The starting design is a 78-residue minibinder that lays two helices against UreE, a urease accessory protein from Microcystis aeruginosa.

The target sequence, which may be one domain of the protein, is: MLTFTERLPPRHTASSPPPETVLFSLLLTAEERTRSRYRLDSPEGFSLCFRLPRGTILQDRDFLRGENGEIIQIIAKPEPVITITAPSTDLLLKAAYHLGNRHVALEINPDYLRLAPDSVLQAMLEGLGLAVNEEIAPFNPEIGAYQHYHDLEEAKKG

The starting binder is: SESPREKRIREEKEAKFMALHRKYRIPAVHLFLALSEKFGLGKGGQRALFRPILAILRAIVRPHVREIEREYQEALAQ

Predicted starting complex, target first:
Amino acid sequence: MLTFTERLPPRHTASSPPPETVLFSLLLTAEERTRSRYRLDSPEGFSLCFRLPRGTILQDRDFLRGENGEIIQIIAKPEPVITITAPSTDLLLKAAYHLGNRHVALEINPDYLRLAPDSVLQAMLEGLGLAVNEEIAPFNPEIGAYQHYHDLEEAKKG
Amino acid sequence: SESPREKRIREEKEAKFMALHRKYRIPAVHLFLALSEKFGLGKGGQRALFRPILAILRAIVRPHVREIEREYQEALAQ
Repeated sequence: MLTFTERLPPRHTASSPPPETVLFSLLLTAEERTRSRYRLDSPEGFSLCFRLPRGTILQDRDFLRGENGEIIQIIAKPEPVITITAPSTDLLLKAAYHLGNRHVALEINPDYLRLAPDSVLQAMLEGLGLAVNEEIAPFNPEIGAYQHYHDLEEAKKG
Repeated sequence: SESPREKRIREEKEAKFMALHRKYRIPAVHLFLALSEKFGLGKGGQRALFRPILAILRAIVRPHVREIEREYQEALAQ
């Protein structure tokens, strides 16, 4: 079983591990990336164990170090999502506000929003004049201010 | 934003990295895990076994990684 205990310092391009040092890439859904202490069987047939500091939320393209010095990269796994677009930026911003008030895990991009499939939210968004597209895509929801602070504290300890 | 051409070039690079992963890295991990289990290695023993395996693996794949990166940069420049 491979055990990963450390997320490498936040992504400054100058500090990315050389590609030849990355043992493999691991595709994780957004929900799987929130599990800091967790066991997973990989598609390649190995058991993986995550023993990261409690509250760690992994982001797309993060690097982890294992107990044996191995390095892996986390990649956002394409998964079912709804992608929200609007004819105007104002409408998209209003949608993000209302979804935030409902505590919805939301990916925010300049030209679209993304969230997990939800028929009630889809109907609401369509009623507000937004276009909703169901698709399989990477899902990278916005992380909170406390998680950002936690990540900075952990990088200082490394 | 990434053009369709740039996307295709990047996807080809990613496919080549995945081929290296399957050819060298996955078998090495399976070998390590099998030996660790067979000999009942503790954490110190596992680390002592895996570090040389990682070093050898990195040396084997490095020229392939550098060639893939060179091809990618050349394709982008065309």

All structures and binding effects here come from model predictions, so experiments might show something different.

The binder's first helix covers a hydrophobic patch formed by target Leu23, Phe24 and Phe46, while binder His21, Arg25 and His30 hydrogen-bond to nearby target backbone. The second helix runs from target Glu67, Asn68 and Glu70 to Pro19 and Glu20, where binder Arg62 forms a salt bridge with the glutamate. Each step makes substitutions in the best binder so far, the parent, and is compared with it.

Step 1 is Arg22His + Phe50Met. Arg22, on the first helix, has no steady partner, while Phe50, on the second, rests against target Leu23, Asn68 and Glu70. Predicted affinity increases sharply, and this becomes the parent. His22 only grazes target Glu44, and Met50 keeps the contacts with target Asn68 and Glu70. A flexible methionine may fit this polar edge better than a rigid ring, though either substitution could be responsible.

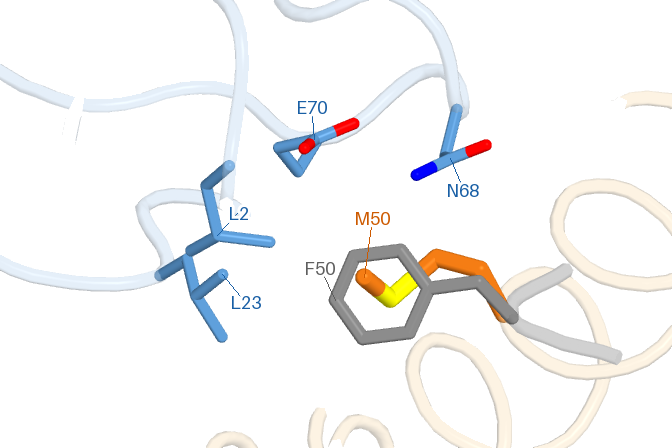
Phe50Met beside target Leu2, Leu23, Asn68 and Glu70, with the old side chain in gray, the new one in orange and target residues in blue. Throughout, dashed lines are the polar contacts of just the one model drawn; only those that persist from model to model count as bonds in the text.

Step 2, Phe17Ile + His30Val, changes the first helix. Phe17 brushes target Pro19, and His30 hydrogen-bonds to the backbone of target Glu44 and touches Phe46. The variant scores about level with the parent, which stays. Neither new side chain holds a steady contact, but binder His21 gains backbone bonds to target Pro19 and Val22 as binder Arg25 loses them. The His30 contacts appear dispensable in this setting.

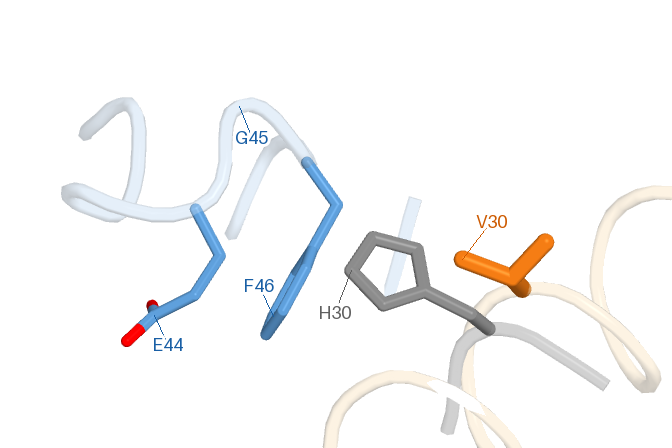
His30Val beside target Glu44, Gly45 and Phe46.

Step 3 is Val29Ile + Leu54Thr. On the first helix, Val29 sits against target Leu23, Phe24 and Phe46; on the second, Leu54 meets target Glu70. Predicted affinity is essentially unchanged, and neither substitution is kept. Ile29 touches the same patch, while Thr54 has no steady partner. The patch seems to have room for an extra methyl group, although opposing effects could be cancelling.

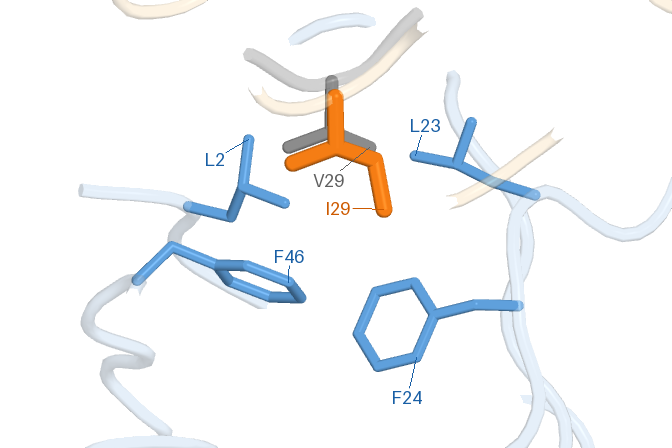
Val29Ile among target Leu2, Leu23, Phe24 and Phe46.

Step 4 makes His21Phe + Arg25Val, a turn apart on the first helix. His21 leans on target Phe24, while Arg25 bonds to the backbone of target Pro19 and Val22 and lies against Leu23. The predicted effect is strongly negative, and the pair is dropped. The binder can no longer be placed reliably, so its new contacts cannot be read. Neither new side chain can hydrogen-bond, which may leave this target loop without a polar anchor.

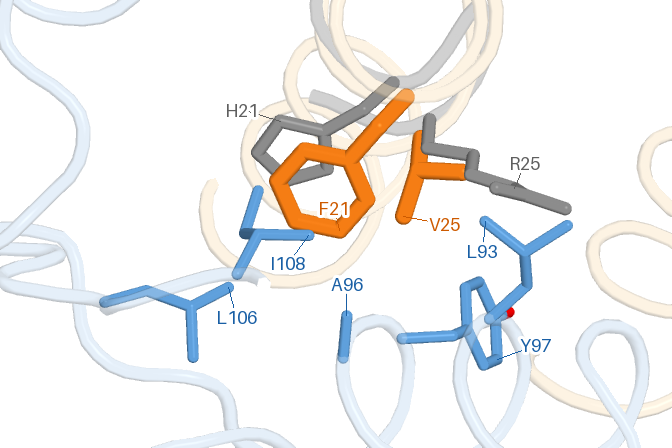
His21Phe + Arg25Val, with the parent overlaid on the variant's pose, near target Leu93, Ala96, Tyr97, Leu106 and Ile108.

Step 5 is His30Arg + Val65Arg. His30 contacts target Glu44 and Phe46, and Val65, on the second helix, covers target Pro19 and Glu20. The variant comes out behind in the prediction and is set aside. Arg30 keeps the backbone bond to target Glu44 but leaves Phe46, and Arg65 has the same partners as the valine. These contacts do little to explain the decline, though a charged group may be a poor cover for a proline ring.

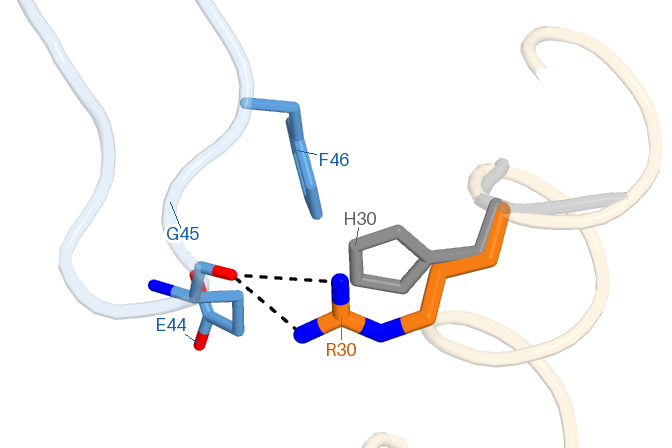
His30Arg with target Glu44, Gly45 and Phe46.

Step 6, Ile26Tyr, replaces a first-helix residue lying against target Glu44 and Phe46. The predicted effect is neutral, so isoleucine stays. The tyrosine keeps those partners and also reaches target Phe24, while binder Met50 loses touch with target Glu70. There appears to be space for a ring here, but no net reward for filling it.

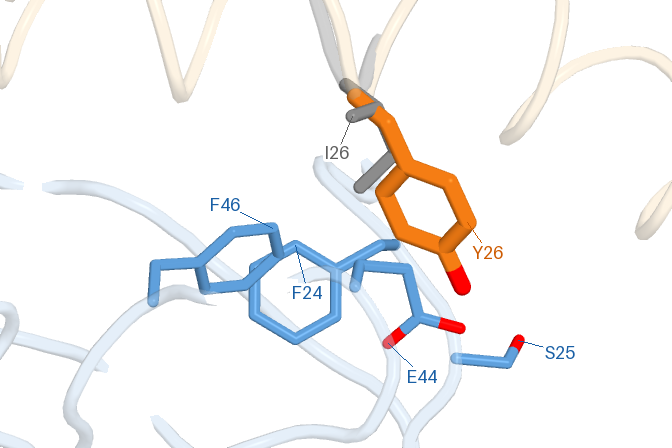
Ile26Tyr among target Phe24, Ser25, Glu44 and Phe46.

Step 7 pairs His21Arg + Leu35Ile on the first helix. His21 touches target Phe24, and Leu35 has no lasting target contact. The variant probably scores below the parent and is not kept. Arg21 lies along target Leu23 and Phe24, and Ile35 stays out of the interface. Binder Phe32 and Leu33 lose their respective contacts with target Leu2 and Phe46, so the pair may disturb how this helix settles.

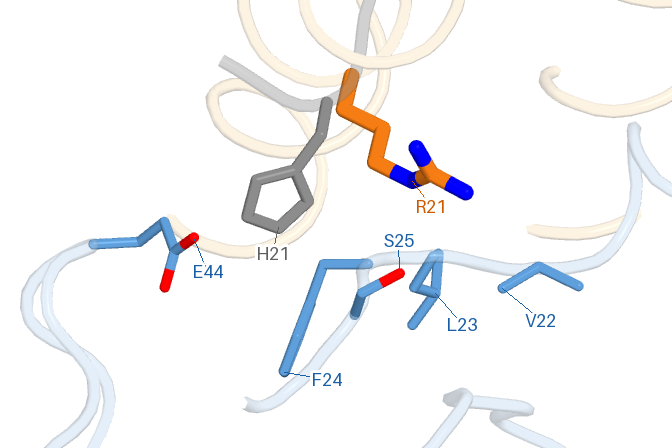
His21Arg beside target Val22, Leu23, Phe24, Ser25 and Glu44.

Step 8 is Gln46Asn + Val65Ile, both on the second helix. Gln46 skims target Asn68, and Val65 sits over target Pro19 and Glu20. The pair is predicted to improve binding and is carried forward. Both new residues keep the old partners, so the contacts offer no clear cause. Isoleucine may cover the proline more fully, but its share cannot be separated from that of Asn46.

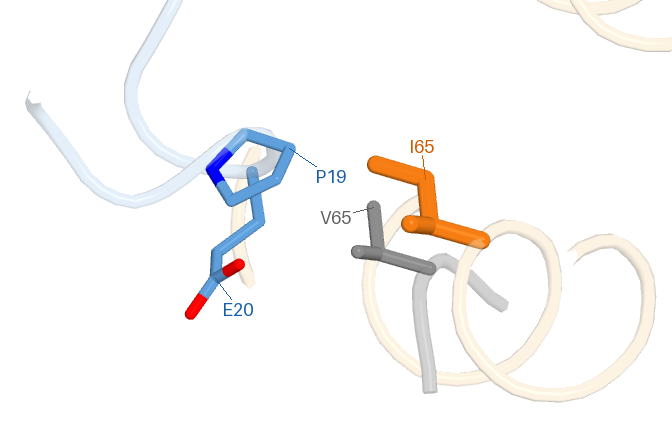
Val65Ile next to target Pro19 and Glu20.

Step 9, Met50His + Leu57Val, also alters the second helix. Met50 lies against target Asn68 and Glu70, and Leu57 against target Leu23. Predicted affinity decreases steeply, and the parent stands. His50 makes only glancing contact, Val57 has no steady partner, and the binder shifts, losing the bonds from its Arg25 to the target backbone. Nonpolar reach at one or both positions probably helps seat the helix.

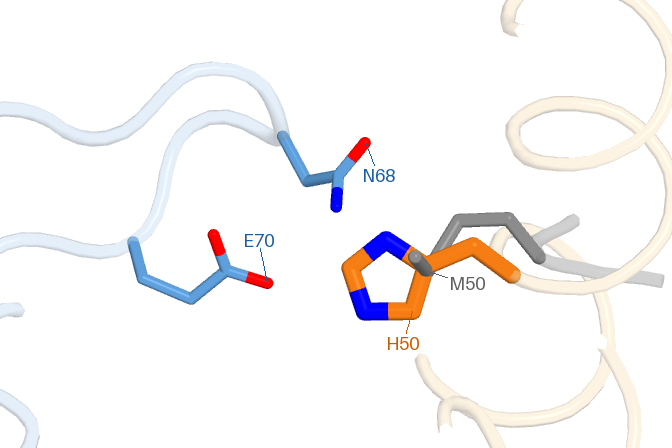
Met50His near target Asn68 and Glu70, with the parent overlaid on the variant's pose.

Step 10 makes His30Lys alone, where the histidine bonds to the backbone of target Glu44 and touches Phe46. The variant scores slightly above the parent and replaces it. Lys30 keeps the hydrogen bond and now lies along target Glu44. A flexible, positive side chain plausibly suits this acidic neighbor. Arginine made similar contacts in step 5, but its own effect was mixed with that of Val65Arg.

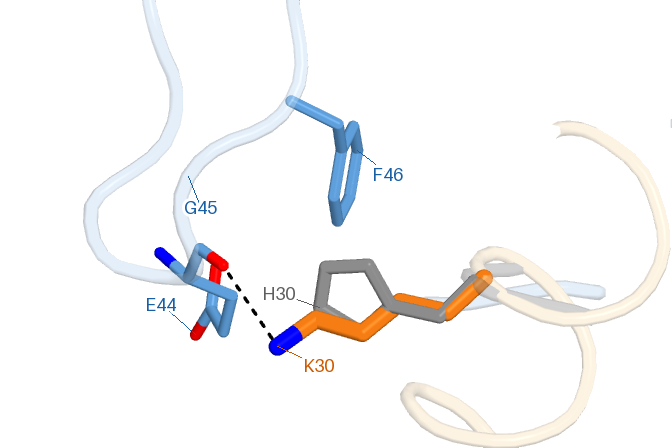
His30Lys beside target Glu44, Gly45 and Phe46.

Step 11 is Arg25Gly + Leu33Glu. Arg25 bonds to the backbone of target Pro19 and Val22 and stretches across Val22, Leu23 and Phe24. Leu33, further along the first helix, touches target Met1, Leu2 and Phe46. The prediction hardly moves, and the parent is retained. Gly25 just brushes target Leu23, while Glu33 bonds to the backbone of target Met1. New contacts, including binder Phe17 against target Pro19, may offset the missing arginine.

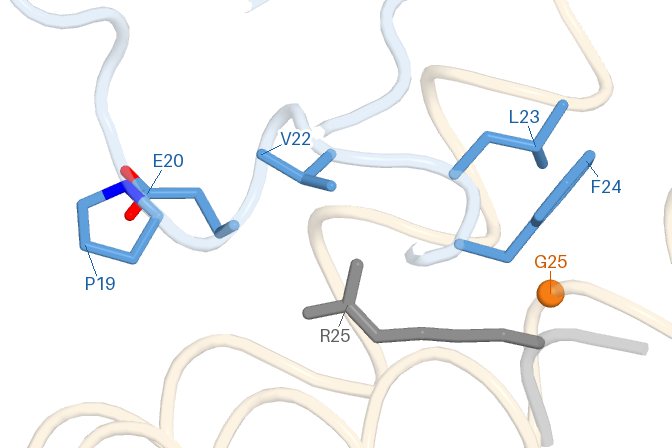
Arg25Gly alongside target Pro19, Glu20, Val22, Leu23 and Phe24.

Step 12, Leu57Tyr, changes a leucine that rests on target Leu23. It is predicted to impair binding severely and is not kept. The tyrosine finds no steady partner, and the binder moves so that its Lys7 meets target Tyr112 while its Arg25 loses contacts with target Pro19, Val22 and Leu23. The larger ring apparently does not fit among the parent's side chains.

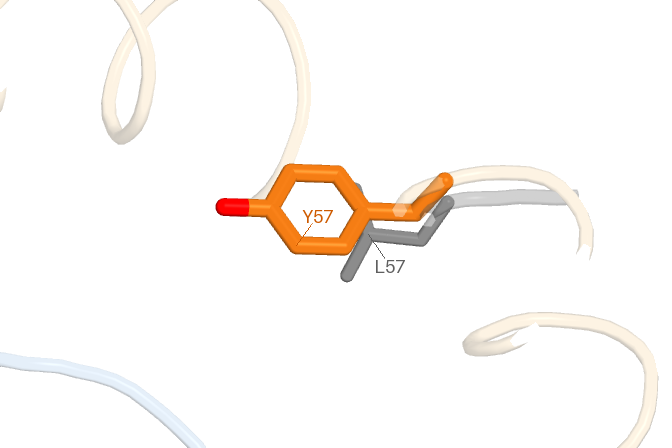
Leu57Tyr, with the parent overlaid on the variant's pose and no target residue near enough to draw.

Step 13 combines Arg25Gly + Leu57Tyr. In the parent, both old residues touch target Leu23, one from each helix, and the arginine also bonds to the backbone of target Pro19 and Val22. The pair comes out slightly ahead in the prediction and becomes the parent. Tyr57 now hydrogen-bonds to the backbone of target Val22 and lies against Val22 and Leu23, while Gly25 hardly reaches the target.

Only Arg25Gly separates this variant from that of step 12, so the tyrosine's effect depends on position 25. The likely explanation is that arginine and tyrosine compete for the same space. Glycine vacates it, letting the second helix take over a backbone bond that the first used to supply.

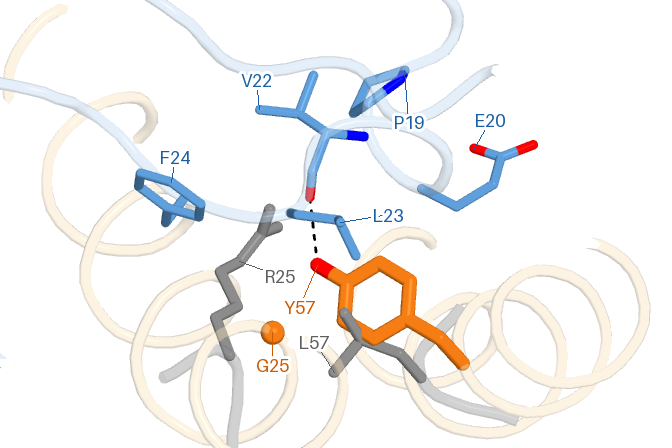
Arg25Gly + Leu57Tyr with target Pro19, Glu20, Val22, Leu23 and Phe24.

Step 14 is Lys30Thr + Tyr57Asp. Lys30 bonds to the backbone of target Glu44, and Tyr57 to that of target Val22 while covering Leu23. The predicted effect is negative, so both old residues stay. Thr30 has no steady contact, and Asp57 only skims target Glu20, Val22 and Leu23. Since a short residue at position 30 was tolerated in step 2, suspicion falls more on trading the ring for a negative charge near a glutamate, though this is not isolated.

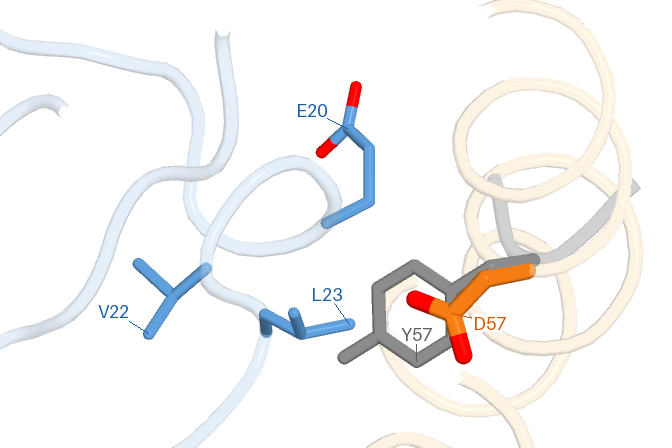
Tyr57Asp near target Glu20, Val22 and Leu23.

Step 15 makes Glu14Trp + His21Val on the first helix. In this parent, Glu14 forms a salt bridge with target Arg61, and His21 bonds to the backbone of target Pro19 and touches Val22. The variant scores far below the parent and is discarded. Its position on the target is too uncertain to assign contacts. As in step 4, a nonpolar residue at position 21 accompanies the loss of a defined pose, but the change at position 14 may also matter.

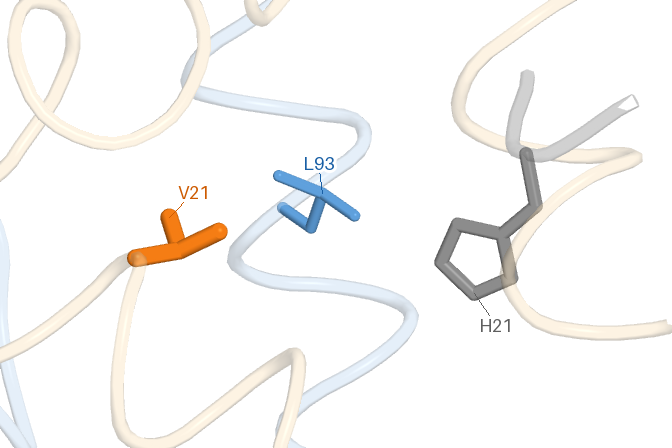
His21Val near target Leu93, with the parent overlaid on the variant's pose.

Step 16 is His22Phe. Binder His22 by now rests on target Phe24 and bonds to the backbone of Ser25. Predicted affinity holds steady, and histidine is retained. Phe22 lies against the same target residues without the hydrogen bond, suggesting that ring contact serves about as well here.

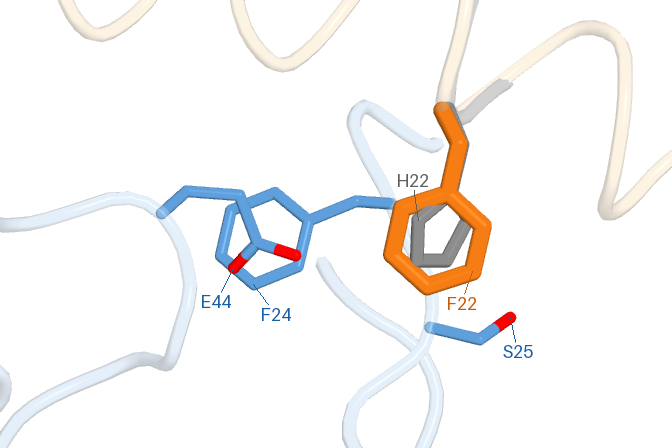
His22Phe beside target Phe24, Ser25 and Glu44.

Step 17, His21Gln, replaces the histidine that bonds to the backbone of target Pro19 and touches Val22. The variant comes out even in the prediction, leaving the parent in place. Gln21 reproduces both interactions. Its amide can donate a hydrogen bond at about the same reach as histidine, so that ability may matter more than the ring.

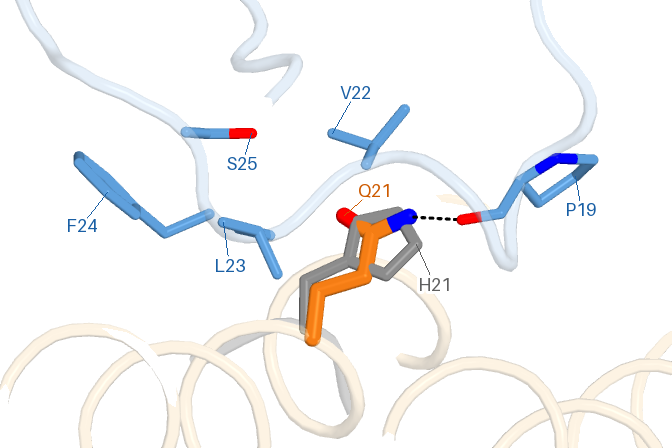
His21Gln with target Pro19, Val22, Leu23, Phe24 and Ser25.

The best design overall is the one from step 13, carrying Arg22His + Arg25Gly + His30Lys + Gln46Asn + Phe50Met + Leu57Tyr + Val65Ile. It comes out far ahead of the start in the prediction, and its interface is modelled with confidence.

Its sequence is: SESPREKRIREEKEAKFMALHHKYGIPAVKLFLALSEKFGLGKGGNRALMRPILAIYRAIVRPHIREIEREYQEALAQ

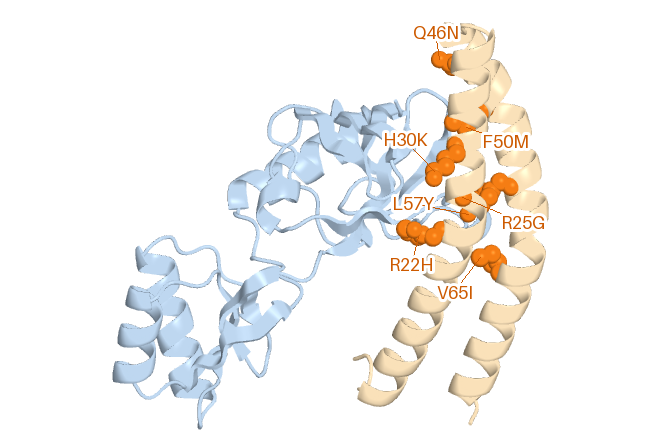
The whole final complex, with the target in pale blue, the binder in pale orange and side chains that differ from the start as orange spheres.

The predictions favor a binder that hydrogen-bonds to the target backbone from Pro19 to Val22 and covers the hydrophobic surface beside it. Histidine or glutamine suits binder position 21. Tyrosine at 57 both bonds and covers when paired with glycine at 25, whereas leucine is the better partner for Arg25. Nonpolar side chains at binder positions 26 and 29 cover target Phe24 and Phe46, with no evident gain from extra bulk, and either histidine or phenylalanine serves at 22.

Around the acidic rim, lysine at binder position 30 is slightly favored beside target Glu44, while binder Arg47 and Arg62, never varied, engage target Glu67 and Glu20 respectively. Methionine at 50 and isoleucine at 65 belong to favored pairs, though neither was tested alone. The clearest thing to avoid is binder Tyr57 together with Arg25. Paired substitutions also argue against nonpolar residues, and probably arginine, at 21, histidine at 50, short or acidic residues at 57, and arginines at both 30 and 65.